# Reading a minibinder's interface with an Entamoeba thioredoxin domain

The target is a DSBA-like thioredoxin domain-containing protein from Entamoeba, possibly just one domain of it. Its site spans helices, strands and nearby loops, facing a 73-residue minibinder.

Target sequence: MEKIHITIISDVSCPWCYVGRKRMLNAISTIKDKEISYEYHPYIIDMKTKKDGEEYMAYNVRRWGGDGWTYSMIRDSKTDGCNFAQWKYWPYSLHCHRLMIYANSIGKGNELMGIYFQMNYEEGKNLSIQSGLMEAAERCGLDLTIAKRIITSEENKDIVMREINNWHSMGISGVPFFIVEFGNGKQVTLSGAVSSSKWLSVIQKYSFN

Starting binder: MLSKEDEAELRKHGFVLLESLGEALSVYVQALSIRRQIREQPDPEVAEEAKRILRRYLRRNGREDDYDLVMRR

Backbone model:
């Protein structure tokens, strides 16, 4: 069975990363003849976000003069299974990524990222602050002593920032970004929250045979 | 680029090596791919040789400082 690996460069503060996750998962869940794995890697779309996060409308007004840009995304992504029921914050996401380093090391990174998206976009929780991050850690089943140490220190900041710099050096300037590695050594990149049908067509085109 | 000898050694032990698809192959992405395959390697002697090859690959491409980063992933 061909092994396919997807490197996902993503940021919880990016709503298109939430949509892109759903579209990818909807596509790959229909593929039964490949062994598909994926792993999240950090990106931060706005390092200038206030350290304890910003309220949704305040952030959108500050950056874009309003939230009108979100309406079609929210409407159209309902068919993908997205539910923007409570999008209340634009998070400062560095600490989410620092905790992801630990979660990935114990095989829980994909689950933690899903919890982050649910908390931020569906439940109106603030992932910039310790209480939000500790709730995510608990829901993911992480060791809470380790999670608290990471959240209250600078642990893993160096890894997160070095990886972000590496993505920039490759010319990656927007998220979500996907690097798809096929069993024959071919690779392809996908930029943005591409459709589920695009995922299927790419996998069909570049899979070996 | 991997040397011919290093490429042959990795392929001998079942490693899959990435090709370019019309864009420059990212050295870092190849390093991450090799690292994932090292994690799956049951033979510790093969794993250690693959780590040496990975470090040599990064050094040859001016990115030896990324070795510790890749191995912490």
């Amino acid at each position: 069975m061909e092994k396919i690996h997807i490197t996902i460069i993503s940021d919880v503060s990016c709503p298109w990363c939430y949509v892109g996750r759903k579209r990818m998962l909807n596509a790959i869940s229909t593929i039964k003849d490949k062994e598909i794995s994926y792993e999240y890697h950090p990106y931060i779309i706005d390092m200038k976000t206030k350290k304890d996060g910003e309220e949704y409308m305040a952030y959108n007004v500050r950056r874009w003069g309003g939230d009108g840009w979100t309406y079609s995304m929210i409407r159209d992504s309902k068919t993908d299974g997205c539910n923007f029921a409570q999008w209340k914050y634009w998070p400062y996401s560095l600490h989410c990524h620092r905790l992801m380093i630990y979660a990935n090391s114990i095989g829980k990174g994909n689950e933690l990222m899903g919890i982050y998206f649910q908390m931020n976009y569906e439940e109106g929780k603030n992932l910039s602050i310790q209480s939000g991050l500790m709730e995510a850690a608990e829901r993911c089943g992480l060791d809470l002593t380790i999670a608290k140490r990471i959240i209250t220190s600078e642990e893993n900041k160096d890894i997160v920032m070095r990886e972000i710099n590496n993505w920039h050096s490759m010319g990656i300037s927007g998220v979500p970004f996907f690097i798809v590695e096929f069993g024959n050594g071919k690779q392809v990149t996908l930029s943005g929250a591409v459709s589920s049908s695009k995922w299927l067509s790419v996998i069909q085109k570049y899979s070996f045979n | 680029m991997l040397s011919k000898e290093d490429e042959a050694e990795l392929r001998k032990h079942g490693f899959v090596l990435l090709e370019s698809l019309g864009e420059a192959l990212s050295v870092y992405v190849q390093a991450l791919s090799i690292r994932r395959q090292i994690r799956e390697q049951p033979d510790p002697e093969v794993a250690e040789e693959a780590k040496r090859i990975l470090r040599r690959y990064l050094r040859r491409n001016g990115r030896e400082d990324d070795y510790d980063l890749v191995m912490r992933r």

Nothing here is measured: both structures and binding effects are computational predictions. Each mutant is built on, and compared with, the working design, meaning the best so far. Mutations come in pairs, so neither can take sole credit or blame. Target residues are called that; all others are the binder's.

## Helix 2 and its neighbours

Problem: Does Y28L/S33R give better predicted affinity than the starting design?

Solution: No, poorer. In helix 2, Y28 hydrogen-bonds to target E163 and rests against target W167. Leucine, lacking the ring and hydroxyl, keeps only the W167 contact. R33 turns a hydrogen bond with target E181 into a salt bridge, which apparently cannot compensate.

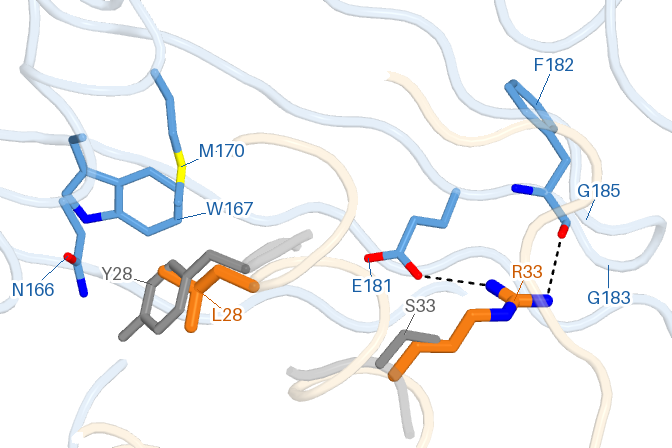
Y28L/S33R near target W167, M170 and E181, with old side chains gray, new ones orange and target residues blue. Here and below, any dashes link polar atoms that lie close in one sampled model; the text goes by what most predictions agree on, which may be fewer bonds.

Problem: Is L18I/L69F predicted to bind more strongly?

Solution: No, far more weakly. Loop residue 18 keeps target E181 and trades target G185 for Q187. In helix 4, F69 meets the same target residues as leucine: I159, R162 and E163. Nearby R72 loses its salt bridge to target D158, so the rigid ring may fit awkwardly.

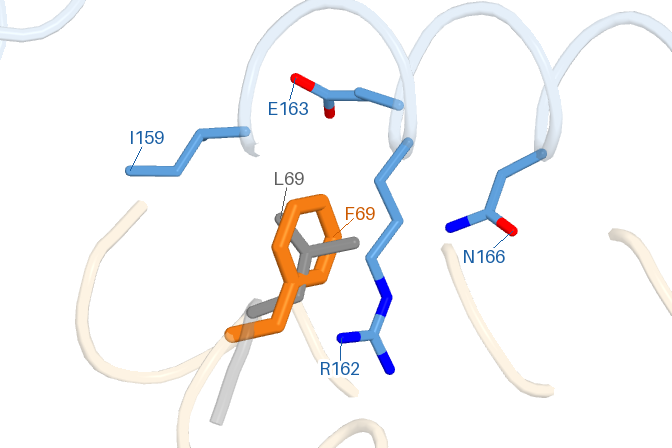
L69F with target I159, R162 and E163.

Problem: With S26A/R39L, is modelled binding tightened or loosened?

Solution: Loosened, by the look of it. Neither serine nor alanine at 26 holds a steady contact. Leucine gives up R39's glancing touch on target E39, which R35 now pairs with. These contacts don't explain the decline.

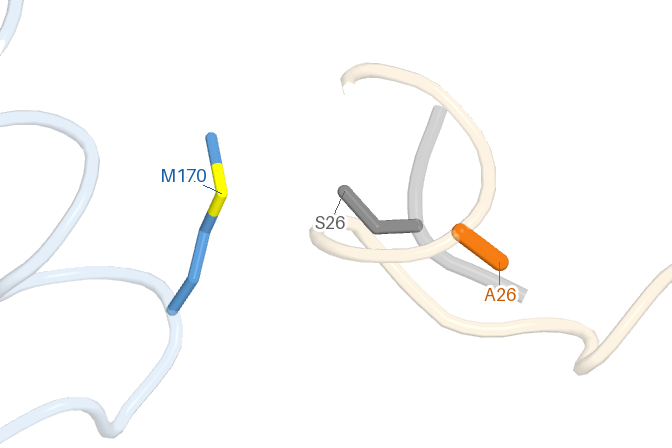
S26A beside target M170.

Problem: Weaker or stronger in the prediction: L18V/E40Q?

Solution: Weaker. The shorter valine only grazes target E181 and G185, where leucine sits snugly. Neutral glutamine cannot keep E40's salt bridge to target K3. Either loss could matter.

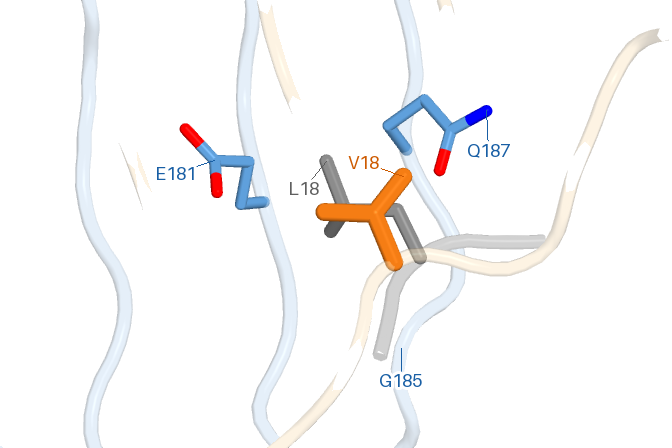
L18V with target E181, G185 and Q187.

## The loop and the front of helix 2

Problem: Would you expect V16I/A24P to help the binder engage?

Solution: Yes, it should help, and this becomes the working design. Loop residue 16 still just skims target G183 and G185. P24 gains a contact with target M170 that alanine lacks. Proline is often comfortable early in a helix, and its nonpolar ring plausibly suits methionine.

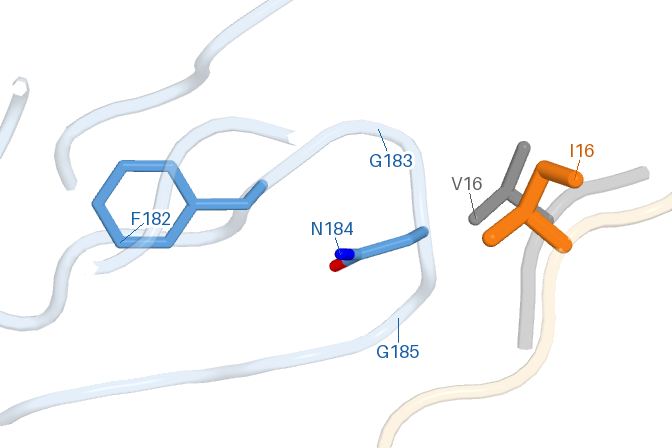
V16I beside target F182, G183 and G185.

Problem: Would Y28W/R36N be expected to bind weaker or stronger?

Solution: Much weaker, most likely. The mutant cannot be placed reliably, so its contacts are unknown. It gives up the tyrosine that bonds to target E163 and lies against target W167 and M170, plus the arginine linking target H5 and E181. Tryptophan may be too bulky, or asparagine too short.

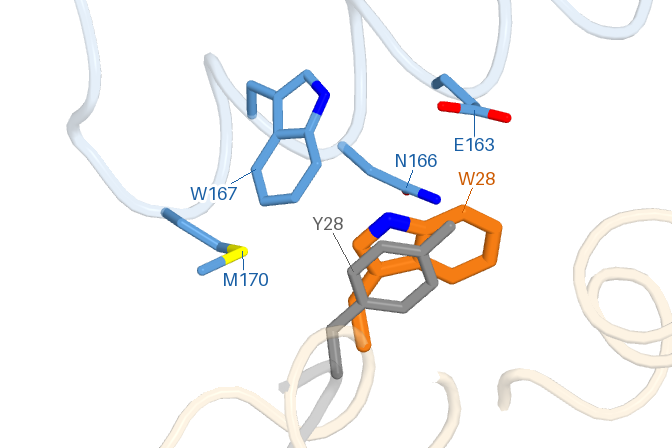
Y28W with target E163, W167 and M170.

Problem: Does L32I/E40W improve predicted affinity?

Solution: No, affinity is poorer. L32 leans on target H41, but isoleucine, branched closer to the backbone, hardly reaches it. W40 finds no lasting partner, losing glutamate's faint contact with target K3.

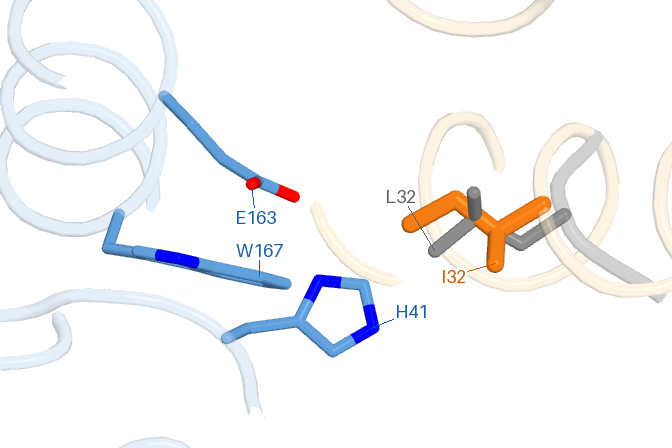
L32I with target H41, E163 and W167.

Problem: Is E19Y/R72K predicted to bind more strongly?

Solution: No, it appears comparable, and is not kept. Y19 retains backbone hydrogen bonds to target G185 and Q187, which need no particular side chain. K72, like arginine, lies against target I159. Contact with target M170 shifts from P24 and L25 to S26 and V29.

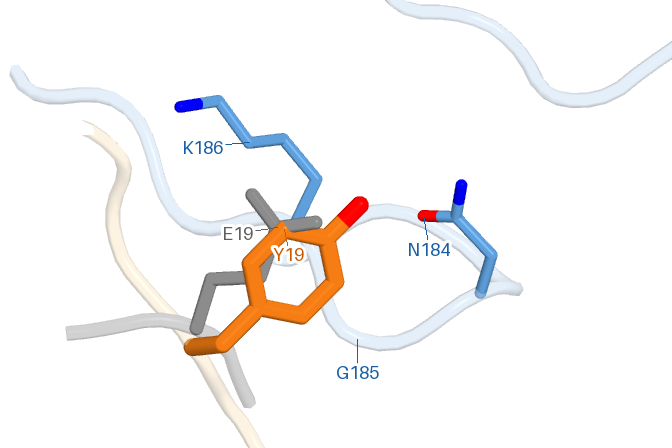
E19Y beside target N184, G185 and K186.

## Across the binding face

Problem: With S33T/D68G, is modelled binding tightened or loosened?

Solution: Loosened, it seems. T33 hydrogen-bonds to target E181, which serine only brushes in this working design. Glycine, though, removes D68's salt bridge to target R162 and may make helix 4 less stable.

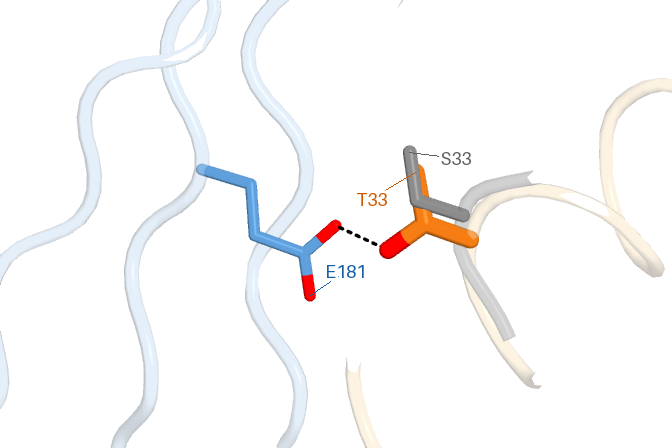
S33T with target E181.

Problem: Weaker or stronger in the prediction: S26L/Q41S?

Solution: Weaker. L26 just reaches target Q187, where serine has no partner, and loop position 41 stays clear of the target either way. The contacts offer no explanation.

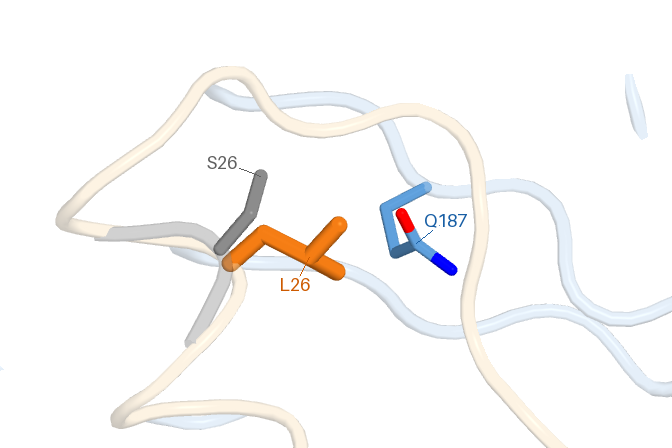
S26L beside target Q187.

Problem: Would you expect L21I/E40M to help engagement?

Solution: No, it seems unaffected, so the working design stays. Loop residue 21 exchanges packing against target Q187 for a backbone hydrogen bond to it and contacts with target K186 and Y206. M40 grazes target K3, as glutamate does. Target M170 again switches partners, so gains and losses may cancel.

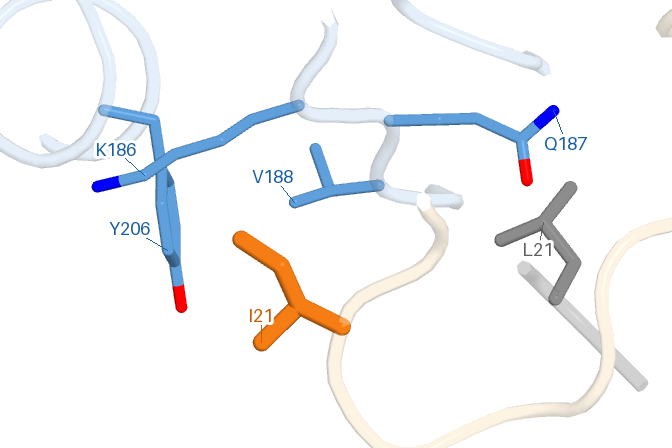
L21I near target K186, Q187 and Y206, with the old binder laid onto the new pose.

Problem: Would R63L/R73K be expected to bind weaker or stronger?

Solution: Far weaker, most likely. Terminal R73 stacks against and hydrogen-bonds to target H41 while pairing with target E163. Lysine keeps the charge but loses all of this, suggesting that arginine's flat, multi-donor tip matters. L63 drops light contacts with target N166 and M170, and D68's salt bridge disappears.

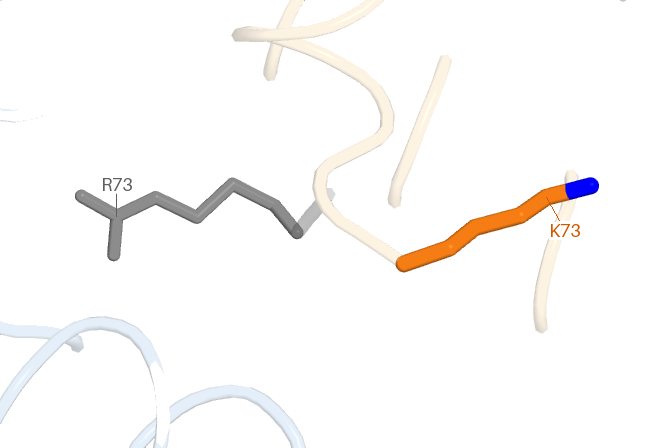
R73K, with the old binder laid onto the new pose and no target residue close enough to draw.

## Loop positions and outlying partners

Problem: Does L17I/S26G improve predicted affinity?

Solution: Yes, and it becomes the working design. Residue 17 still only brushes target G185, residue 26 still has no steady partner, and D68 even loses its bridge to target R162. The contacts don't explain the gain; a subtle change in backbone shape is one possibility.

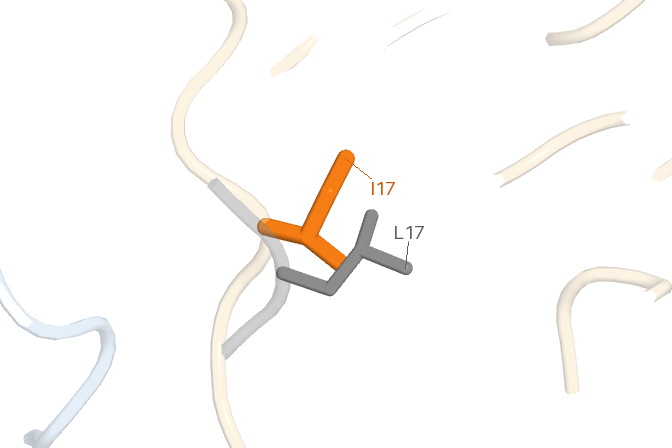
L17I, with no target residue close enough to draw.

Problem: Is L18K/R39T predicted to bind more strongly?

Solution: No, it appears to bind more weakly. Lysine's long chain preserves leucine's contacts with target E181, G185 and Q187, but forms no salt bridge. Threonine, short and neutral, loses the bridge R39 now makes to target E39. I16 also lets go of target G183.

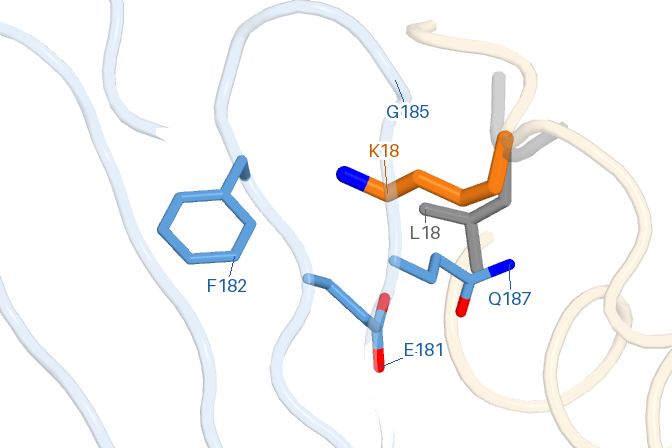
L18K with target E181, G185 and Q187.

## Helix 4, the terminus and the loop

Problem: With R63W/R73W, is modelled binding tightened or loosened?

Solution: Loosened, apparently. W63 settles against target N166 and M170, which arginine only skims. W73 keeps hydrogen bonds to target Y40's backbone and H41, and spreads across target P42, I101, I159 and V160. However, it cannot form a salt bridge with target E163, and the extra packing may not repay that.

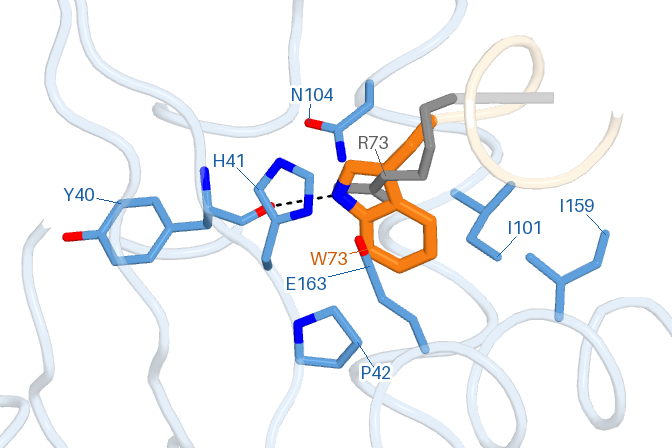
R73W among target Y40, H41, I101, I159 and E163.

Problem: Weaker or stronger in the prediction: L69M/R72N?

Solution: Weaker. Methionine keeps target R162 and E163 but misses I159. The short, neutral N72 loses arginine's bridge to target D158 and scarcely reaches I159. With both contacts on that hydrophobic residue eroded, and R73's hydrogen bond to target H41 gone, this end probably sits less securely.

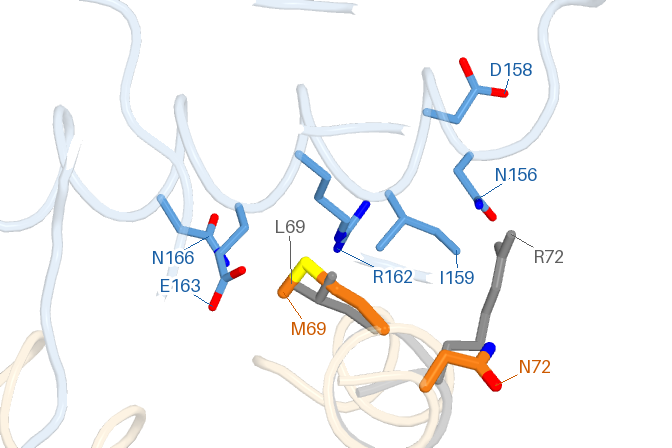
L69M/R72N with target D158, I159, R162 and E163.

Problem: Would you expect L21N/L69K to help engagement?

Solution: No, it should hinder it greatly. Polar N21 abandons leucine's contacts with target Q187 and T189. K69 loses target I159 and E163 and puts a positive charge beside target R162, where repulsion is likely.

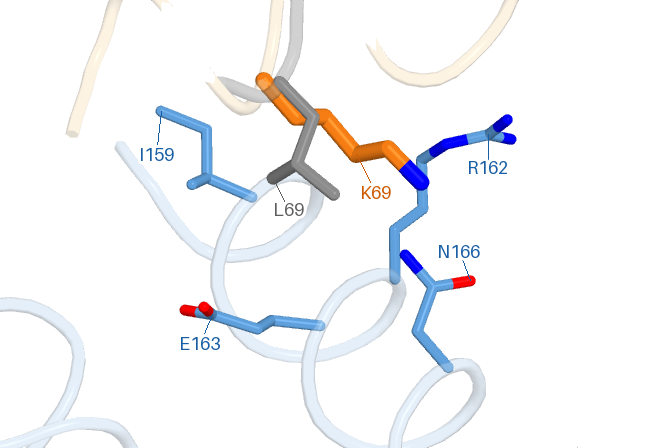
L69K with target I159, R162 and E163.

Problem: Would L18F/L25I be expected to bind weaker or stronger?

Solution: Weaker, most likely. F18 loses target Q187, and neighbouring E19 loses its backbone hydrogen bond to that residue, hinting at a displaced loop. I25 meets target Q187 but leaves W167 and M170, a nonpolar patch that seems a better match for it.

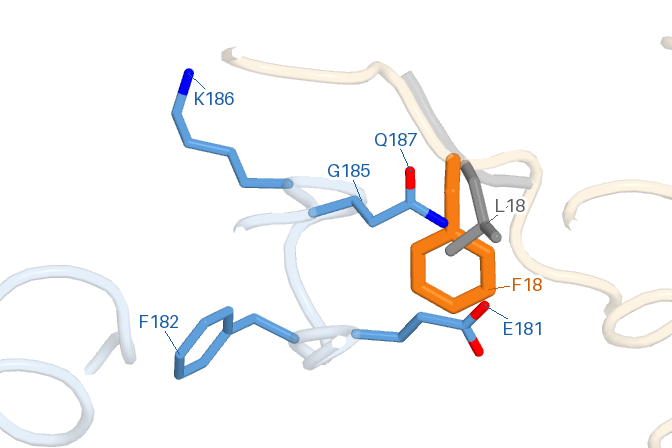
L18F with target E181, G185 and Q187.

## What this target wants

The best design carries V16I/A24P and L17I/S26G, and is predicted to bind far better than the start.

Final binder: MLSKEDEAELRKHGFIILESLGEPLGVYVQALSIRRQIREQPDPEVAEEAKRILRRYLRRNGREDDYDLVMRR

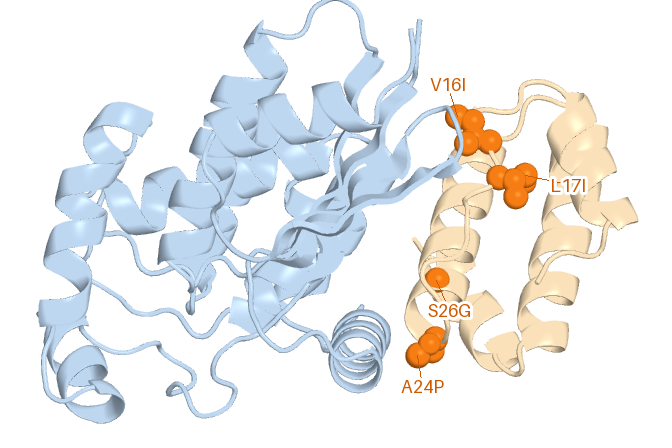
The whole final complex, target pale blue and binder pale orange, with side chains that differ from the start as orange spheres.

With no mutation tested alone, position-by-position advice remains an inference. The predictions favor nonpolar cover for target W167 and M170, supplied by P24, L25 and Y28, with the tyrosine also bonding to target E163. They favor leucine at 18 by target E181, at 32 by target H41 and at 69 by target I159. In the loop, position 19 appears to work through its backbone, while 21 accepts leucine or isoleucine. The best design also has isoleucines at 16 and 17 and glycine at 26, though its contacts don't say why.

Around that packing, the predictions favor long, positive side chains facing the target's acids: R36 for E181, R39 for E39, R72 for D158 and R73 for E163 and neighbouring H41. Lysine looks acceptable at 72, but not at 73. The binder's E40 and D66 answer target K3 and R162.

The models argue against placing positive charge at 69 beside target R162, replacing Y28, or trading the arginines for short neutral residues. Bulk is no shortcut either: every mutant that adds a tryptophan or phenylalanine is predicted to bind worse.